Biochemist: The surface in question is a patch of helices and loops, with a little strand, on a bacterial ScaI family restriction endonuclease. The binder is a nanobody, and both chains are numbered sequentially, with no antibody scheme.

The target is: MLTSPYRGYQEHEWSAITRQLIEEFPLSSEVIISTVEAAWEDLYSSSFGDFRLQIGRDIFLPAQAIGVILERLIAVRLAHQNSGWRGSQTKPEKDIVCTFNERYSFEIKTSSSKNSFYGNRSTGYRSDNRLKSRTGYYLIINYKLPKEDDLERKIWKIRFGWIDDEDWIGQNKPTGQQASIGTKKAGLKLVTLKSSQ

The starting nanobody is: EVQLQASGGGFVQPGGSLRLSCAASGSISSLDIVGWFRQAPGKEREFVSAIKANDSGISYYADSVKGRFTISRDNSKNTVYLQMNSLRAEDTATYYCAPFGTSYSSGGYNYWGQGTQVTVSS

Backbone model:
């Protein structure tokens, strides 16, 4: 489907290829960072209804719900500020669609851990008809969520790069965890755009 | 906030050439990418070309215009150009330039401005 930029290159060359991918990408690192940060602020500064309830003060959602909201806010902000980008409209599409070149469409993966992130299992473990490619650009966002007894929140890390389908290490068990990517490959194929302590 | 204004359209014969200009109200290096888009009557707006404002000068082209159109910039004039050669009837459209990947003004919408009409006809 999508041709890997690493095809025909050896592993010691991959970091240089990754840097070139970021340079060529039709969104700068600064735009990606600012969009993620603005969406994060939207999520926590918004209020609901007559009681003016707020997530992270009155409502404490699980990480999966926060991830969905953040993904959608990022998509809408990109579309409002940048021609050529929109959010997904059908299930086979990437989370963020580049309307002028599908190669630049990317997935968003979020996690409430400091470093870990997960993707879909290999197609061999899914019983449903799976049409979505695991190869391409990824935006990885790790965050700390507030809890009732600790209201601190922040984005730990924002990473961006290209992951190939074969990079995802799935579980061999039908009930195993979602796929992950090895730490070495993550370091070679992803650039840390921003991190915090 | 930098504003963009497209100009340079006109009437041209098939096989002819035109150069469009996209003038910025300030420094184009403060924009991430400047893009050209076009819309023909009854059709959706489509991407044509884009150029990074930084020193790399990396450019992007829709397949339908590769080899015929060239995007360029002149930072001293705060202007992005679209050189359109070997024009065809299907290139007839209103052409727009817009910021592409800017980090300023959260919550703002893309501004398309008035655009400039290109008509390719015998």
């Amino acid at each position: 489907m999508l041709t890997s930029p690493y095809r025909g290159y050896q592993e010691h060359e991959w970091s240089a290829i990754t840097r070139q991918l970021i340079e060529e990408f039709p969104l700068s690192s600064e735009v990606i960072i600012s969009t993620v940060e603005a969406a994060w602020e939207d999520l926590y500064s918004s209020s609901f209804g007559d009681f003016r309830l707020q997530i992270g003060r009155d409502i404490f959602l699980p990480a999966q719900a926060i991830g969905v909201i953040l993904e959608r806010l990022i998509a809408v902000r990109l579309a409002h500020q940048n021609s050529g980008w929109r959010g997904s409209q059908t299930k086979p599409e990437k989370d963020i669609v580049c309307t002028f070149n599908e190669r630049y469409s990317f997935e968003i993966k979020t996690s409430s851990s400091k470093n870990s992130f997960y993707g879909n299992r290999s197609t061999g473990y899914r019983s449903d008809n799976r049409l979505k490619s695991r190869t391409g650009y990824y935006l990885i966002i790790n965050y700390k969520l507030p809890k009732e007894d600790d209201l601190e929140r922040k984005i730990w890390k924002i990473r961006f790069g290209w992951i190939d389908d074969e990079d995802w290490i799935g579980q061999n068990k039908p009930t195993g965890q979602q796929a992950s990517i090895g730490t070495k490959k993550a370091g070679l194929k992803l650039v840390t755009l921003k991190s915090s302590q | 906030e930098v504003q963009l204004q497209a100009s340079g359209g006109g009437f041209v014969q098939p096989g002819g050439s035109l150069r469009l200009s996209c003038a910025a109200s300030g420094s184009i290096s403060s924009l991430d990418i400047v893009g050209w888009f076009r819309q023909a009557p009854g059709k959706e707006r489509e991407f044509v070309s884009a150029i990074k404002a930084n020193d790399s000068g990396i450019s992007y082209y829709a397949d339908s215009v590769k080899g015929r159109f060239t995007i360029s910039r002149d930072n001293s004039k705060n202007t992005v150009y679209l050189q359109m050669n070997s024009l065809r009837a299907e290139d007839t459209a209103t052409y727009y330039c817009a910021p592409f990947g800017t980090s300023y003004s959260s919550g703002g919408y893309n501004y398309w401005g008035q655009g400039t009409q290109v008509t390719v006809s015998s």

What is the evidence?

Structural biologist: The structures and the verdicts on their interfaces are all computed, not measured. Each step makes swaps in the best nanobody so far, the template, which only a predicted improvement replaces.

Biochemist: Could S103Y, in CDR3, weaken the interaction with the target?

Structural biologist: Yes, it likely weakens it. Tyrosine adds a large ring where serine is small, but neither version settles into a reliable pose, so contacts can't explain the drop. The starting design remains the template.

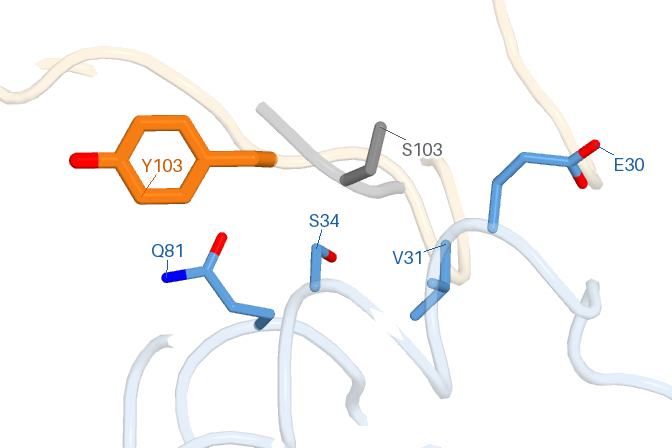
S103Y near target E30, V31, S34 and Q81, with the old side chain gray, the new one orange and target residues blue. In every panel, a dashed line is a polar contact in that particular model; a bond that most other predictions lack is treated as absent in the text.

Biochemist: Are F100L, G101A and T102K, together in CDR3, neutral as far as binding goes?

Structural biologist: No, they're predicted to be beneficial, and a credible pose appears. The binder's L100 rests against target G84 and F100. Its A101 and K102 both make backbone hydrogen bonds to target N82, and K102 also lies against target Q81. Replacing glycine may steady the loop, but no swap can take the credit alone. This becomes the template.

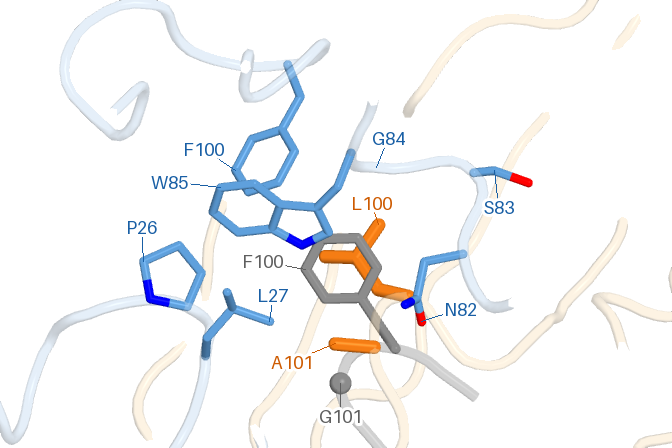
F100L and G101A beside target N82, S83, G84 and F100.

Biochemist: If the template acquires S56G in CDR2, with K102R and G107S in CDR3, which direction would binding move?

Structural biologist: Sharply downward, most likely. In the template, S56 and G107 only graze target E23 and Q81, respectively, while K102 engages target Q81 and N82. The variant has no dependable pose. Arginine keeps the charge, but its broader tip may fit poorly; moving glycines around could equally disturb the loops.

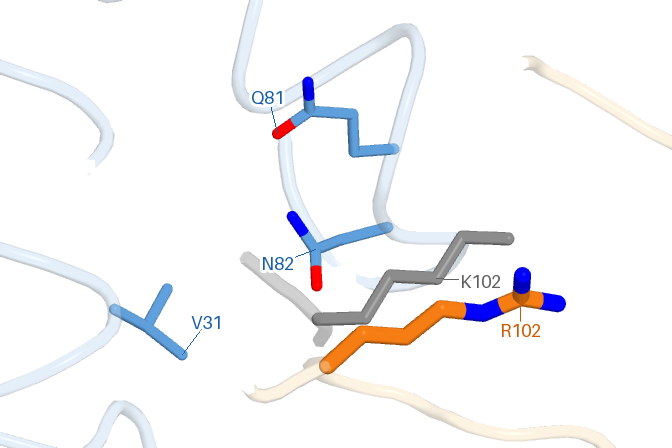
K102R with target V31, Q81 and N82.

Biochemist: With L100Y, A101G and N110S in CDR3, would you call the result a stronger or weaker binder?

Structural biologist: Much weaker, by prediction. The model can no longer place the binder, losing L100's packing, A101's bond to target N82 and N110's light touch on target H80. An aromatic followed by glycine resembles the starting loop, which is also unsettled, though N110S clouds that inference.

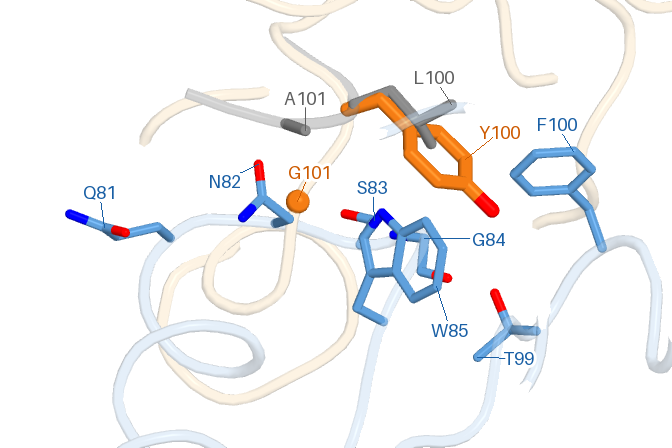
L100Y and A101G, laid onto the earlier pose, near target N82, G84, W85 and F100.

Biochemist: Is binding impaired by D32F in CDR1, combined with L100T and A101T?

Structural biologist: Yes, it's predicted to be impaired, and the pose becomes uncertain. The template's D32 hydrogen-bonds to both side chain and backbone of target S28, and touches target V31. A phenylalanine side chain can't make those bonds. The threonines also put polar, branched groups into the CDR3 contact, so the blame can't be assigned.

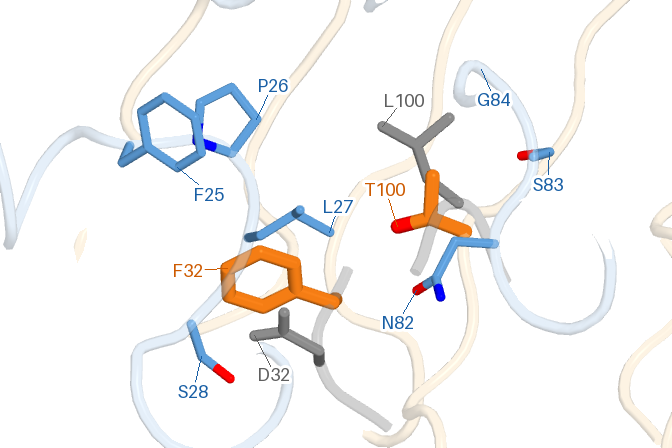
D32F and L100T near target L27, S28, N82 and G84.

Biochemist: Comment on whether D32G, S56T and L100V together favour or disfavour binding.

Structural biologist: They strongly disfavour it in the predictions, leaving no trustworthy pose. Glycine removes the carboxylate that holds target S28, and valine may be too short to reach target G84 and F100 as leucine does. The binder's S56 has little contact to lose, but none of the three is isolated.

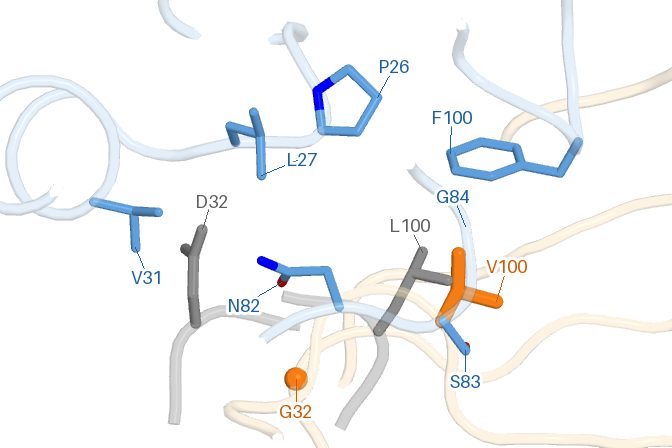
L100V and D32G with target P26, V31, G84 and F100.

Biochemist: Could S103Y weaken the interaction on the present template?

Structural biologist: Unlikely; it should strengthen it. Serine only brushes target V31, S34 and Q81, whereas tyrosine settles against target E30 and V31 on a helix. This same swap fares worse in the starting design, so the ring probably helps only once the neighbouring CDR3 residues position it. Y103 joins the template.

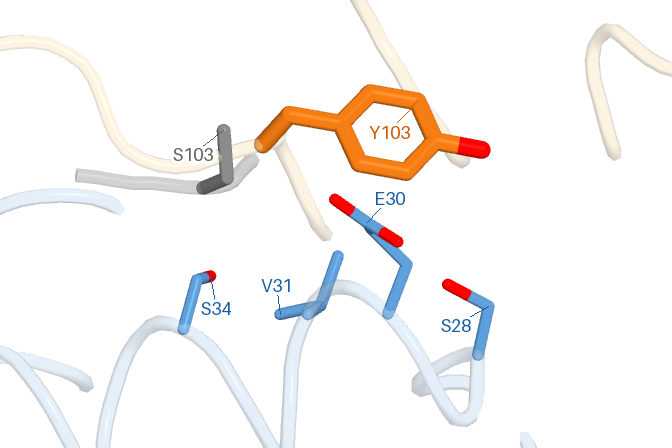
S103Y beside target S28, E30, V31 and S34.

Biochemist: Is I33W in CDR1, with Y103T and S105H in CDR3, a neutral change?

Structural biologist: No, it's predicted to be severely detrimental, with no convincing pose. The template's I33 sits against target P26, where tryptophan may be too bulky. Threonine also gives up the ring lying on target E30 and V31. The binder's S105 has no consistent contact, though histidine there could still contribute to the loss.

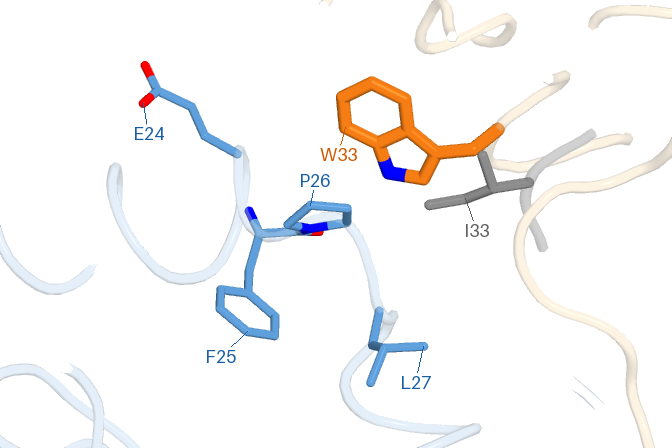
I33W near target E24, F25, P26 and L27.

Biochemist: Suppose the template acquires Y104M in CDR3. Which way would binding move?

Structural biologist: Steeply downward, most likely. The binder's Y104 leans on A38 in a target helix, and with methionine the whole pose becomes doubtful. A flexible hydrophobic chain apparently can't stand in for tyrosine's rigid, hydroxyl-tipped ring.

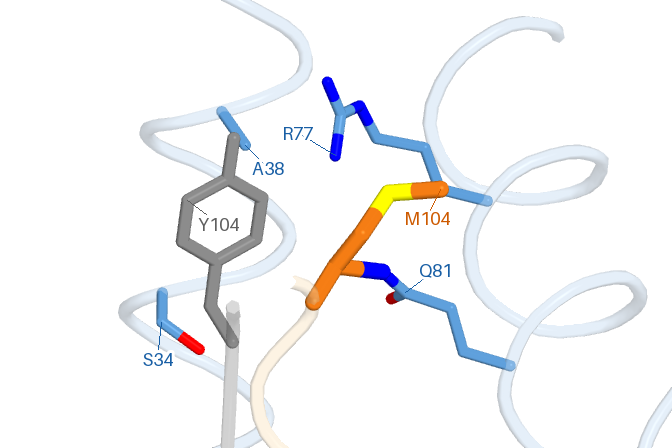
Y104M with target S34, A38, R77 and Q81.

Biochemist: Would Y103E give a stronger or weaker binder?

Structural biologist: A far weaker one is expected. The ring's packing on target E30 and V31 goes, along with any clear pose. Glutamate offers less hydrophobic surface and brings a negative charge near target E30, so repulsion is a plausible part of the cost.

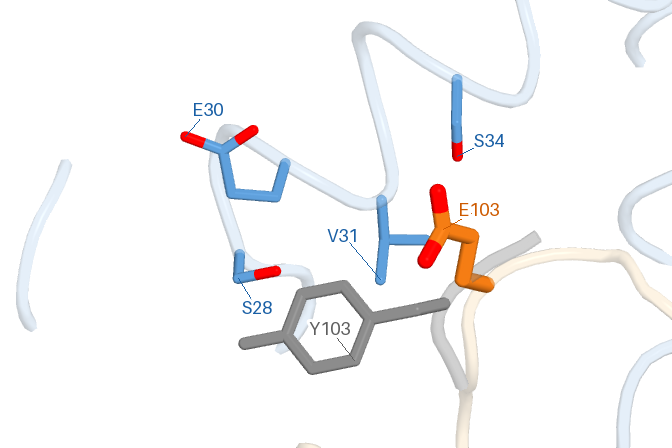
Y103E beside target S28, E30, V31 and S34.

Biochemist: Is binding impaired by Y104F?

Structural biologist: Yes, heavily impaired in the model, with the pose again unresolved. Phenylalanine keeps the ring and drops only the hydroxyl. Since methionine lacks it too, that group seems to matter. Yet the tyrosine's only clear contact is packing on target A38, which doesn't explain why.

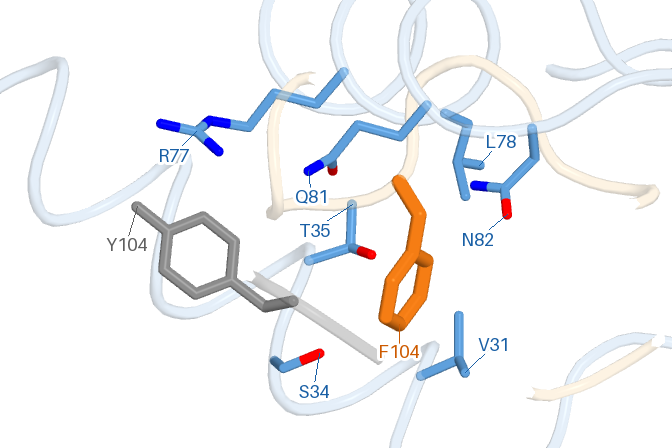
Y104F, laid onto the earlier pose, near target V31, S34, R77 and Q81.

Biochemist: Do L31F in CDR1 and Y109R in CDR3 favour or disfavour binding?

Structural biologist: They're predicted to favour it, and both enter the template. Binder position 31 makes no lasting contact with either side chain. R109 lies against target H80, as the tyrosine does, while the binder's Y104 loses its contact with target A38. Arginine offers more hydrogen-bond donors, but these contacts don't account for the gain or separate the swaps.

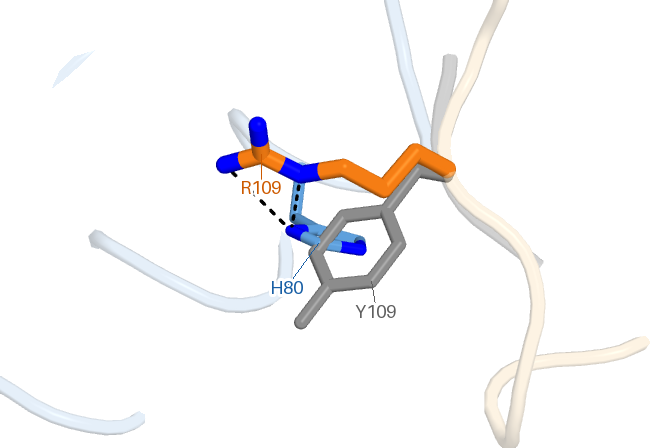
Y109R next to target H80.

Biochemist: Could I33V weaken the interaction?

Structural biologist: Unlikely; it should strengthen it, so V33 is carried forward. Both side chains nestle against target P26, and valine is just one carbon smaller. The contact partner doesn't change, so a snugger fit is only an inference, although it agrees with the poor showing of the tryptophan-containing variant.

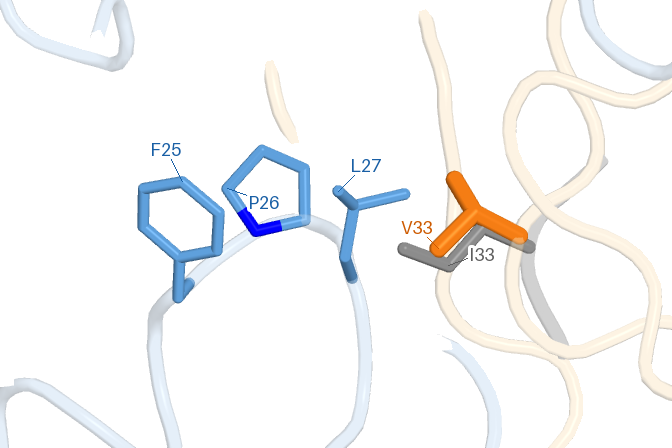
I33V beside target F25, P26 and L27.

Biochemist: Is N54S in CDR2 neutral as far as binding goes?

Structural biologist: Yes, about neutral in the predictions. Neither asparagine nor serine holds a steady contact with the target, so exchanging these small polar residues seems to matter little. The template keeps N54.

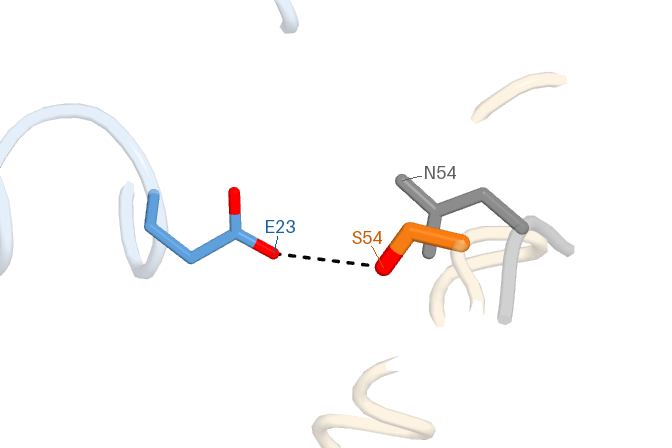
N54S with target E23.

Biochemist: If the template acquires A53L and D55S in CDR2, plus L100I, where would binding go?

Structural biologist: Upward, most likely, and all three are kept. Binder positions 53 and 55 have no regular target contact before or after. Like leucine in this template, I100 makes a backbone hydrogen bond to target W85 and packs against target F100, but it also presses against W85. Isoleucine's branching may suit that aromatic pair. Removing D55's charge might also help near this acidic surface, so the credit stays with the group.

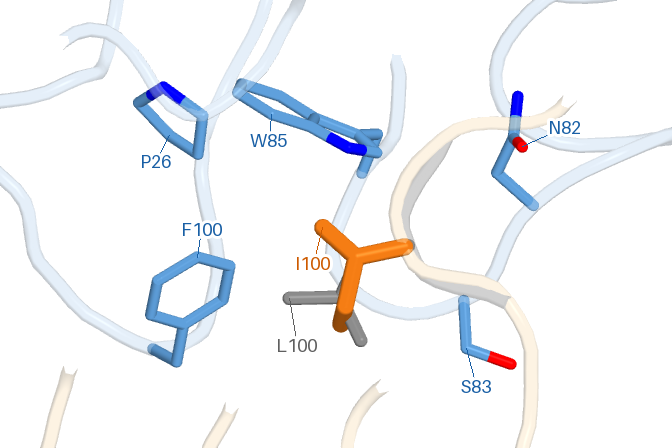
L100I with target P26, N82, S83, W85 and F100.

Biochemist: With I58G in CDR2, would you call the result stronger or weaker?

Structural biologist: Weaker, according to the model. The binder's I58 lies across target E23 and E24, and glycine keeps no stable contact. Even glutamates have nonpolar stems, which isoleucine probably covers. The template keeps I58.

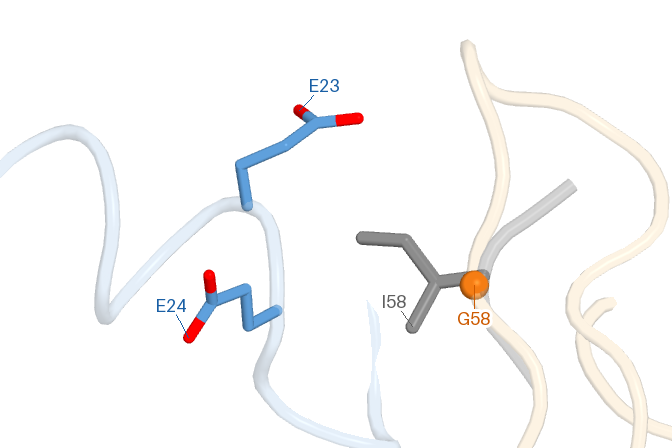
I58G beside target E23 and E24.

Biochemist: Which design comes out best overall?

Structural biologist: The template carrying L31F, I33V, A53L, D55S, F100I, G101A, T102K, S103Y and Y109R. It's predicted to bind far better than the start, with a confidently modelled interface.

Its sequence is: EVQLQASGGGFVQPGGSLRLSCAASGSISSFDVVGWFRQAPGKEREFVSAIKLNSSGISYYADSVKGRFTISRDNSKNTVYLQMNSLRAEDTATYYCAPIAKYYSSGGRNYWGQGTQVTVSS

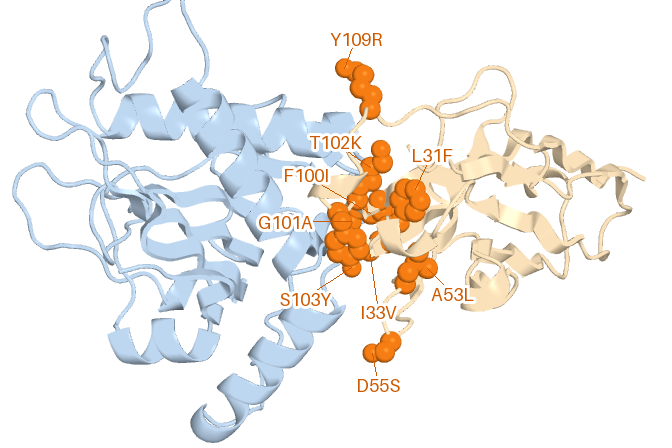
The whole final complex, with the target pale blue, the binder pale orange and side chains that differ from the start as orange spheres.

Biochemist: So what does this target want from a binder?

Structural biologist: The predictions favour a CDR3 that hydrogen-bonds along target H80 to W85, largely through backbone atoms of binder P99, I100, A101, K102 and N110. Around that, they favour isoleucine or leucine at binder position 100 against the target's aromatics, a small alanine at 101 against target L27 and V31, and lysine at 102 along target Q81. Tyrosine suits 103, on target E30 and V31, and also 104, which touches target A38 again in this design. The binder's R109 now hydrogen-bonds to target H80 as well.

Outside CDR3, the favoured binder has D32 bonding to target S28, compact V33 on target P26 and hydrophobic I58 over target E23 and E24. Its K52 and Y60 bond to the backbone of target E23 to F25, while framework F37 and W112 cover target S83 and F47 meets target F100, though no swap probes those five.

On well-posed templates, single swaps argue against glutamate at binder 103, phenylalanine or methionine at 104, and glycine at 58. With less certainty, since these come in combinations, the predictions also disfavour losing D32, adding bulk at 33, and putting an aromatic or a shorter side chain at 100.